# Redesigning an antibody Fv against a YcxB-like protein

The starting design was an antibody Fv modelled across the strands of a YcxB-like protein domain-containing protein.

Target sequence: MNEFPTQEITGIKLGVQPHGMVMQQKMGMQQGVANISWKDVSEWYDSPQFLLMTFTVKGQQGSFFLPKRMDSKNFSFNTIRKHLNESVGQAKKL

Starting design: VH: EVKLQQSGAELARPGTSVKLSCKASGYSSIFSFIQWIKQRPGQGLEWIGAVIPDVDYPRFSQKFKGKATLTADKSSSTAYMQLSSLSSEDSAVYFCARRDLFSFLGQPNAYGYWGQGTSVTVSA VL: DIVMTQSQKFMSTSIGDRVSITCKASQNVNGWRAWYQQKPGQSPKLLIYSQGKRHTGVPDRFIGSESGTDFTLTISNMQSEDLADYFCQQNNFLGTAFGAGTKLELK

Backbone model:
Amino acid sequence: MNEFPTQEITGIKLGVQPHGMVMQQKMGMQQGVANISWKDVSEWYDSPQFLLMTFTVKGQQGSFFLPKRMDSKNFSFNTIRKHLNESVGQAKKL
Amino acid sequence: EVKLQQSGAELARPGTSVKLSCKASGYSSIFSFIQWIKQRPGQGLEWIGAVIPDVDYPRFSQKFKGKATLTADKSSSTAYMQLSSLSSEDSAVYFCARRDLFSFLGQPNAYGYWGQGTSVTVSA
Amino acid sequence: DIVMTQSQKFMSTSIGDRVSITCKASQNVNGWRAWYQQKPGQSPKLLIYSQGKRHTGVPDRFIGSESGTDFTLTISNMQSEDLADYFCQQNNFLGTAFGAGTKLELK
Repeated sequence: MNEFPTQEITGIKLGVQPHGMVMQQKMGMQQGVANISWKDVSEWYDSPQFLLMTFTVKGQQGSFFLPKRMDSKNFSFNTIRKHLNESVGQAKKL
Repeated sequence: EVKLQQSGAELARPGTSVKLSCKASGYSSIFSFIQWIKQRPGQGLEWIGAVIPDVDYPRFSQKFKGKATLTADKSSSTAYMQLSSLSSEDSAVYFCARRDLFSFLGQPNAYGYWGQGTSVTVSA
Repeated sequence: DIVMTQSQKFMSTSIGDRVSITCKASQNVNGWRAWYQQKPGQSPKLLIYSQGKRHTGVPDRFIGSESGTDFTLTISNMQSEDLADYFCQQNNFLGTAFGAGTKLELK
């Protein structure tokens, strides 16, 4: 049973899954894991340099910043855009 | 510890330019909007604009387009604001502030960290 | 552009009072709002953000609440160190704006 491919940026690992995104972050000697469903996303922003999405999970607001260099065969921005269009609708422009 | 260190006070003549700096340090410092805020003596807070240092992505208040130029140096985690064609109206304290772009695990999704301010005085 | 309106520029109060400072947004800000405190000669300090969450180190007497586009910062049991300017902010990623500020003064 394989996990979806992940990308790492400054000690944060992000993965794309059928139902959402997973974030793994080191917090001292422990690793924090957050699962963000596509339905938890409230807004997203698409620009030539990055994607930005906002979400609320258990009353806690947050955001993900995905600079263009993270886009790859193993972490496809087109897959992320497809999910966000389906769950949220059209991106806002920055 | 998260810190924003701003450059020193500026005394300038009308019609000239000044360039202010704001060095960010701490966790994920390049993955934030670095905000610039103007405050004239006895006045409120006025948003000038922001830049994302990781991608050098500036945004401006409409009022400050043409007055302010925002840039960033990713390698030094430093944001810059140049104010051009200075007049007495530009005499103020200028703050930088940080808003994190990864704001889930403990970072505020607001301006949690501010620089100390840089005073700009424009005099004839 | 979203305008943040603080209709009261000054408020007179006494130590121990319950004080409420109001702010109105011209449109829905989707919880992207904050409150700041500023004392003379100092940088602003974040108090409340998001859905009324207090920033680290902010005393429990500072309470943020909202109803639609109306936002309220309440200080229960006002203390002398709470005499300051207070600014509301909308803080969405398209652009930000501050209210004009409300200064708390002693009666």

All structures, and every verdict on whether a change helped, hurt or preserved binding, came from computation rather than measurement. Binder residues are labelled VH or VL and numbered sequentially along each chain.

In CDR-H3, VH Leu101 and Ser103 hydrogen-bonded to target Ser63, while VH Phe102 lay against target Ile12, Phe64 and Phe65. CDR-H1 and CDR-H2 also gathered around target Phe65, and VH Asp54 formed a salt bridge with target Arg69. VL covered target Tyr45, Leu52, Thr54 and Gln61.

Each variant was built on, and compared with, the best design so far, called the baseline.

## VH leucine 101 to tyrosine; VL glutamine 51 to histidine

Predicted binding was much weaker. VH Tyr101 met target Ile9 instead of Ser63 and Phe65, and the pose shifted. VL position 51 had no steady target contact either way, so the bulkier tyrosine was the likelier cause.

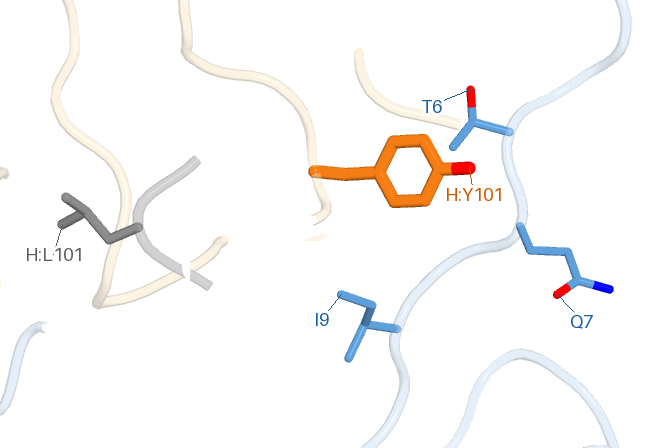
VH leucine 101 to tyrosine near target Thr6, Gln7 and Ile9, with the old binder laid onto the new pose (old side chain gray, new orange, target blue). The close-ups each come from a single predicted structure, whose polar contacts are dashed; a bond that most other predictions lack is treated as absent in the text.

## VL glutamine 51 to threonine and lysine 53 to threonine

This pair was probably disfavored by the calculation. VL Lys53 had only grazed target Gln60, and neither threonine engaged the target. Any cost may have been indirect, since VH Tyr57 lost hold of target Leu94.

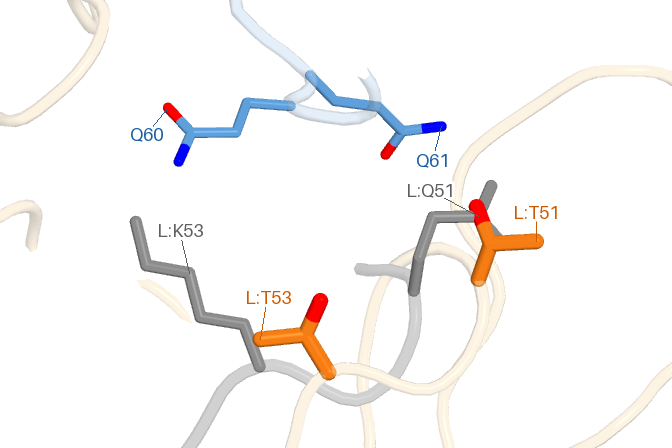
VL glutamine 51 and lysine 53 to threonine, near target Gln60 and Gln61.

## VH phenylalanine 31 to tyrosine, valine 55 to threonine, tyrosine 57 to phenylalanine and phenylalanine 104 to proline

The modelled interaction got weaker. VH Tyr31 lost target Ile9 and Thr10, VH Thr55 traded target Phe65 for Phe50, and VH Pro104 lost target Ala34. Lacking a hydroxyl, VH Phe57 no longer hydrogen-bonded to the target Leu94 backbone. The pose also shifted, and no single cause could be isolated.

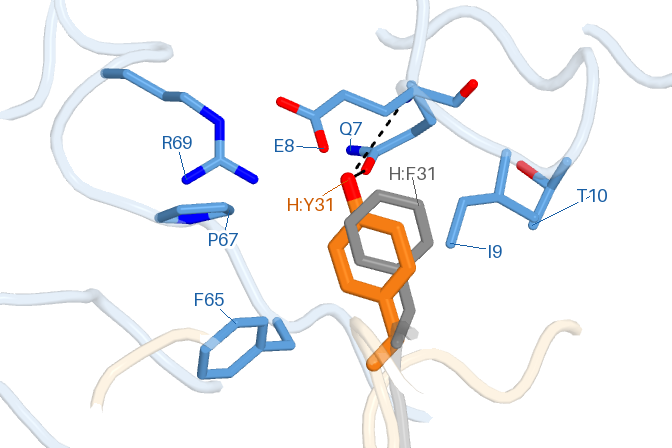
VH phenylalanine 31 to tyrosine, near target Ile9, Thr10 and Phe65.

## VH serine 103 to threonine; VL phenylalanine 93 to isoleucine

Predicted binding was stronger, and this variant became the baseline. VH Thr103 kept serine's hydrogen bond to target Ser63 and added bonds to its backbone. Threonine favors extended conformations, which may have helped the loop pair with that strand. VL Ile93 lost target Ser63 but retained Tyr45, Leu52 and Thr54. Either change could have contributed.

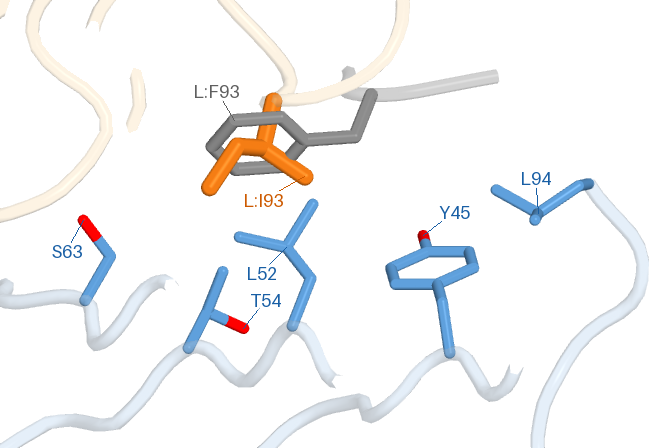
VL phenylalanine 93 to isoleucine, near target Tyr45, Leu52 and Thr54.

## VH phenylalanine 31 to glutamine and arginine 99 to asparagine

The calculation strongly disfavored this variant. VH Gln31 still reached target Ile9 and Thr10 but not Phe65, and VH Asn99 lost arginine's faint contact with target Ser63. Removing an aromatic partner of target Phe65 plausibly hurt.

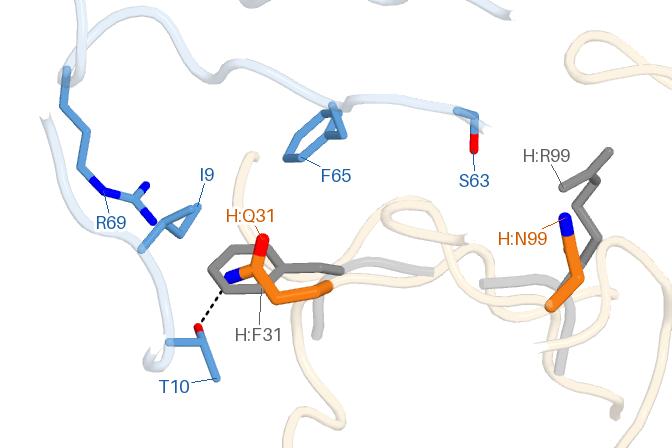
VH phenylalanine 31 to glutamine and arginine 99 to asparagine, near target Ile9, Ser63 and Phe65.

## VH phenylalanine 102 to valine and leucine 105 to proline; VL tryptophan 32 to arginine and leucine 94 to phenylalanine

The modelled interaction got stronger, and all four changes entered the baseline. VH Val102 covered less surface than phenylalanine but kept target Ile12, Phe64 and Phe65. VH Pro105 retained target Phe55 and Gln60 while exchanging Val57 and Gln61 for Ala34. Next to it, VH Gly106 gained backbone pairing with target Gln61, perhaps because proline restrained the loop.

Where tryptophan had rested on target Thr54, Gln61 and Gly62, VL Arg32 formed a salt bridge with target Glu43 and a hydrogen bond to Thr54. VL Phe94 added target Phe50 and Leu52 to leucine's contacts, suggesting that a ring filled this hydrophobic patch better. The credit belonged to the set as a whole.

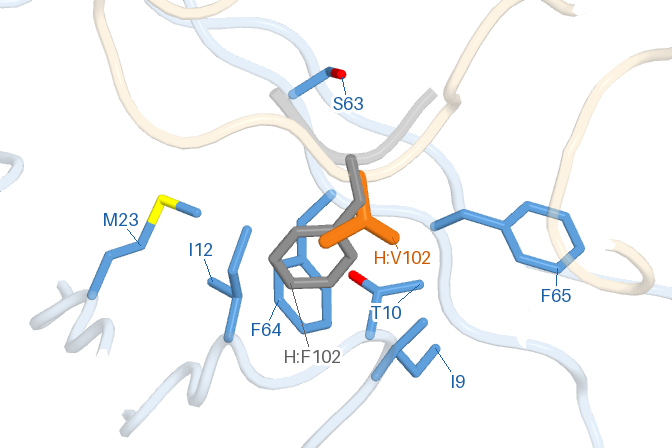
VH phenylalanine 102 to valine, near target Ile12, Phe64 and Phe65.

## VH aspartate 54 to arginine, arginine 59 to aspartate, leucine 101 to valine and phenylalanine 104 to leucine

These changes were predicted to be highly deleterious. The complex could not be modelled reliably, leaving only the old contacts as clues. Arginine at VH position 54 might have repelled target Arg69, and VH Phe104 had covered a broad patch, from target Met23 to Ala34 across neighboring strands, that leucine might not fill.

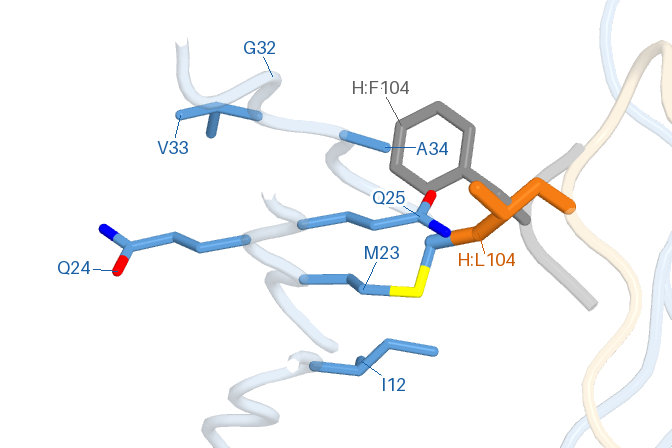
VH phenylalanine 104 to leucine, with target Met23, Gln25 and Ala34.

## VH aspartate 54 to tyrosine and glycine 106 to asparagine

Binding was predicted to be weaker. VH Tyr54 replaced the salt bridge to target Arg69 with a hydrogen bond and packing, while VH Asn106 lost the backbone pairing with target Gln61. The new contacts apparently did not repay those losses.

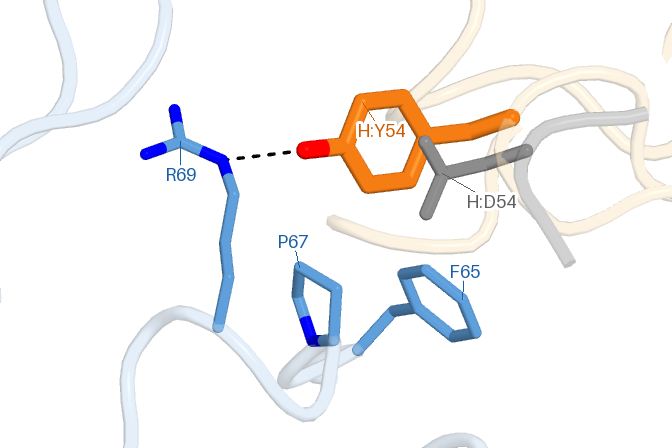
VH aspartate 54 to tyrosine, near target Pro67 and Arg69.

## VH tyrosine 57 to glutamine; VL isoleucine 93 to methionine

The pair was predicted to be neutral and was not kept. VH Gln57 lost target Gln49 but held Phe50, and VL Met93 touched target Leu52 just as isoleucine had. Both positions seemed to allow some latitude.

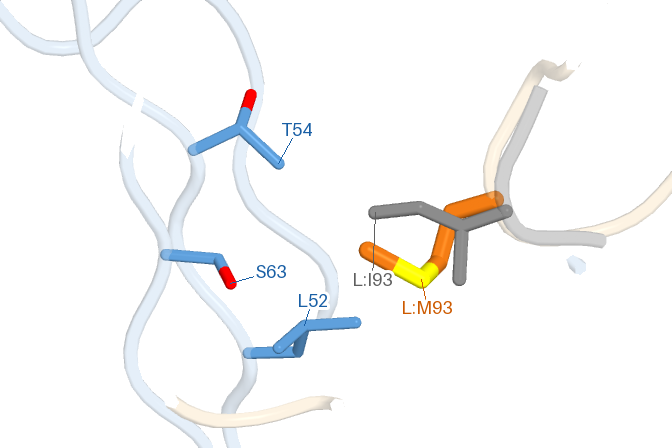
VL isoleucine 93 to methionine, near target Leu52, Thr54 and Ser63.

## VH arginine 59 to leucine and proline 105 to serine

The modelled interaction weakened sharply. VH Leu59 gave up only a marginal contact with target Leu94, but VH Ser105 lost target Ala34 and Phe55. VH Val102 and Phe104 also shed contacts, suggesting that the more flexible serine loosened CDR-H3.

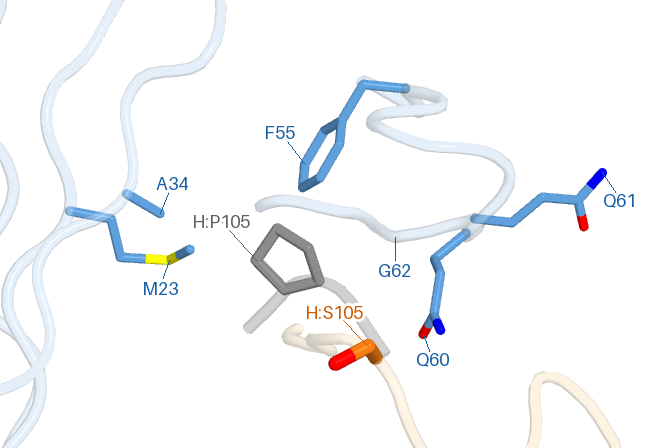
VH proline 105 to serine, near target Ala34, Phe55 and Gln60.

## VH serine 28 to histidine; VL arginine 32 to serine

Predicted binding was about the same, so the baseline stood. VH His28 gained a contact with target Thr10, while VL Ser32 lost the bonds to target Glu43 and Thr54. Either the salt bridge was worth little or the new contact offset it.

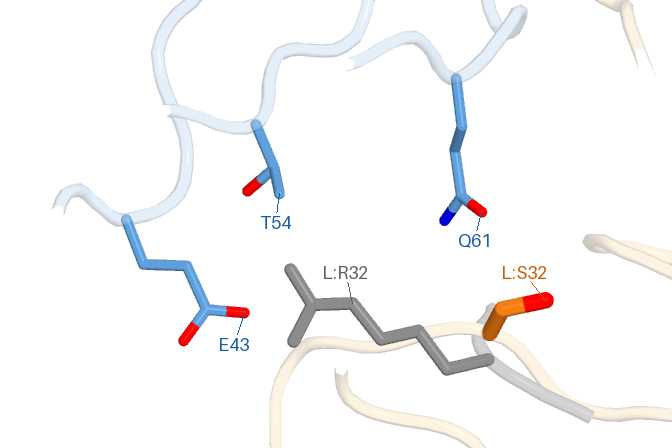
VL arginine 32 to serine, near target Glu43, Thr54 and Gln61.

## VH tyrosine 57 to histidine and aspartate 100 to threonine; VL arginine 32 to histidine and serine 50 to glutamine

The calculation showed no clear preference, and the baseline stayed. VH His57 hydrogen-bonded to target Gln49 and kept Phe50, while VH position 100 still only brushed target Ser63. VL His32 and Gln50 both engaged target Gln61, possibly compensating for the lost salt bridge.

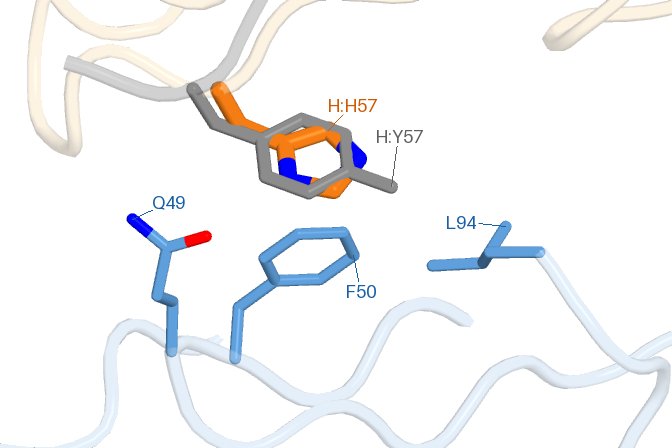
VH tyrosine 57 to histidine, near target Gln49 and Phe50.

## VH phenylalanine 31 to isoleucine, isoleucine 52 to valine and leucine 101 to serine; VL phenylalanine 94 to methionine

Predicted binding fell steeply. VH Ile31 lost target Phe65 and Pro67, and both VH Val52 and VL Met94 lost target Phe50. VH Ser101 kept its backbone bonds but lost target Leu52. Hydrogen bonds apparently could not make up for thinner hydrophobic packing.

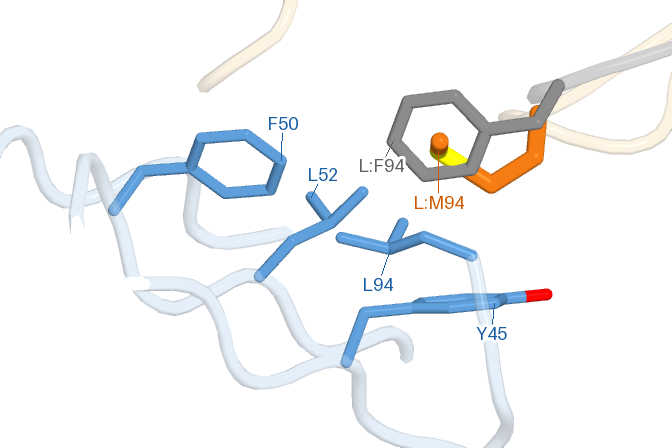
VL phenylalanine 94 to methionine, near target Tyr45, Phe50 and Leu52.

## VH aspartate 54 to glutamate, valine 55 to tryptophan and glycine 106 to leucine; VL phenylalanine 94 to asparagine

This set was heavily disfavored by the calculation. No trustworthy pose emerged, so the new contacts were unknown. Added bulk where VH Val55 and Gly106 had met the target, or a polar residue replacing the VL Phe94 ring, could have been responsible.

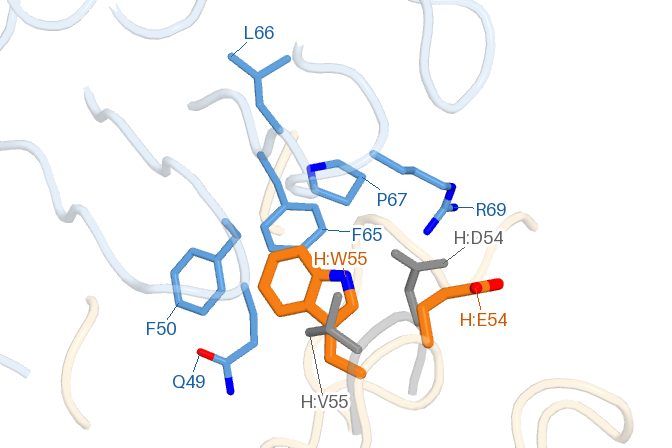
VH valine 55 to tryptophan and aspartate 54 to glutamate, laid onto the earlier pose near target Gln49, Phe65 and Arg69.

## VH aspartate 100 to histidine, leucine 101 to phenylalanine and phenylalanine 104 to tyrosine; VL lysine 53 to glutamate

The modelled interaction became far weaker. VH His100 remained peripheral, but VH Phe101 lost backbone pairing with target Phe65. VH Tyr104 left most of its old patch, perhaps to accommodate its hydroxyl, and VL Glu53 lost the hydrogen bond to target Gln60.

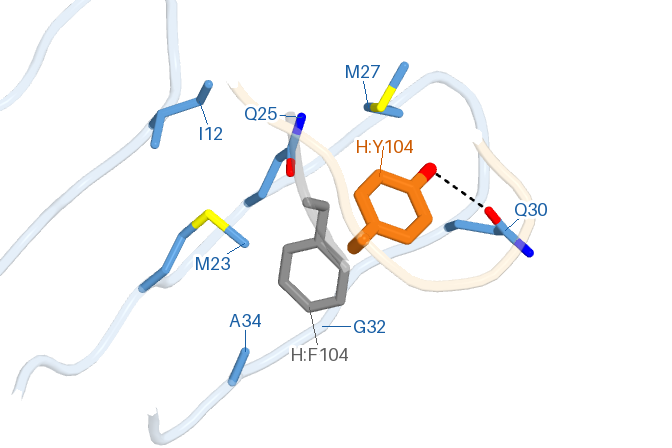
VH phenylalanine 104 to tyrosine, near target Met23, Gln25 and Met27.

## VH phenylalanine 31 to leucine, tyrosine 57 to alanine, leucine 101 to isoleucine and proline 105 to asparagine

A large loss of binding was predicted. VH Leu31 and Asn105 made only glancing contacts where their predecessors had packed, and VH Ala57 made no steady ones. VH Ile101 lost target Leu52 and Ser63, so the damage was probably spread over several loops.

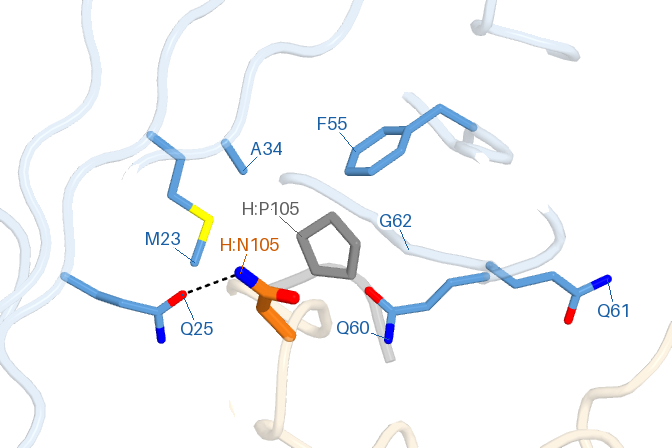
VH proline 105 to asparagine, near target Ala34, Phe55 and Gln60.

## VH isoleucine 52 to glutamine, tyrosine 57 to histidine, leucine 101 to phenylalanine and threonine 103 to arginine

The combination was predicted to be strongly deleterious. VH Gln52 lost target Phe50, and VH Arg103 lost threonine's side-chain bond to the target Ser63 backbone. VH His57 behaved as in the earlier neutral variant. VH Phe101 kept leucine's contacts, although VH Phe31 left target Phe65, as in the other VH Phe101 variant, hinting at crowding.

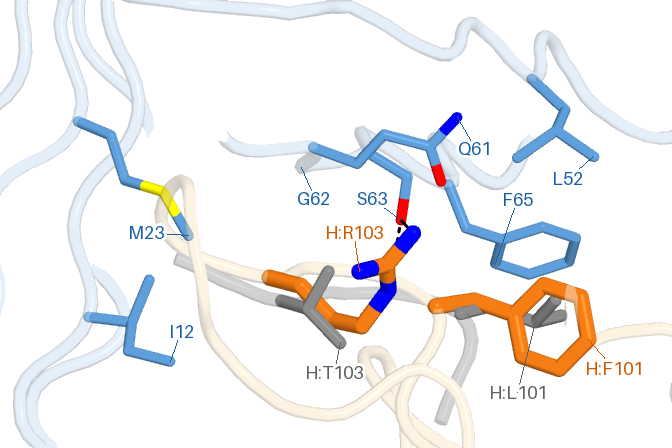
VH threonine 103 to arginine and leucine 101 to phenylalanine, near target Leu52, Ser63 and Phe65.

## The final design and what this target wants

The best design was: VH: EVKLQQSGAELARPGTSVKLSCKASGYSSIFSFIQWIKQRPGQGLEWIGAVIPDVDYPRFSQKFKGKATLTADKSSSTAYMQLSSLSSEDSAVYFCARRDLVTFPGQPNAYGYWGQGTSVTVSA VL: DIVMTQSQKFMSTSIGDRVSITCKASQNVNGRRAWYQQKPGQSPKLLIYSQGKRHTGVPDRFIGSESGTDFTLTISNMQSEDLADYFCQQNNIFGTAFGAGTKLELK

It carried VH Val102, Thr103 and Pro105 with VL Arg32, Ile93 and Phe94. Its predicted binding was much stronger than at the start, and its interface was modelled confidently.

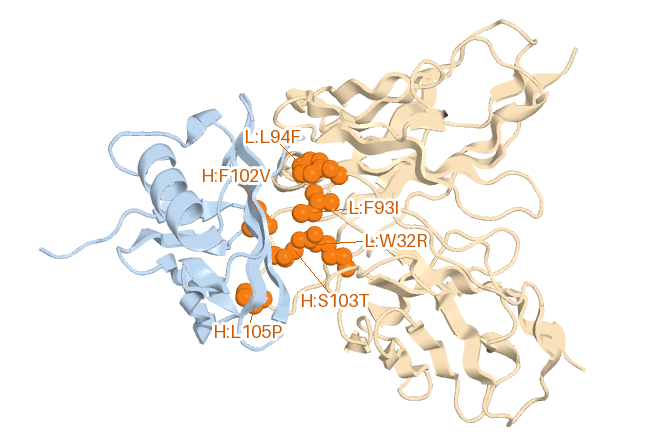
The final complex, with the target pale blue, the binder pale orange and changed side chains as orange spheres.

The predictions favored a CDR-H3 whose backbone paired with target Gln61, Ser63 and Phe65. In VH, that meant leucine at 101, a compact hydrophobic residue at 102, threonine at 103, phenylalanine at 104, proline at 105 and glycine at 106. Around it, they favored hydrophobic cover of target Phe50 and Phe65 by VH Phe31, VH Ile52 and VL Phe94, plus aspartate at VH 54 facing target Arg69. VH 57, VL 32 and VL 93 appeared more tolerant.

Because changes always came in groups, these preferences remained inferences. Still, every variant that replaced VH Phe31, Asp54, Leu101 or Phe104 was disfavored. The predictions argued against disturbing those residues, loosening CDR-H3, or putting small or polar side chains on the hydrophobic patches.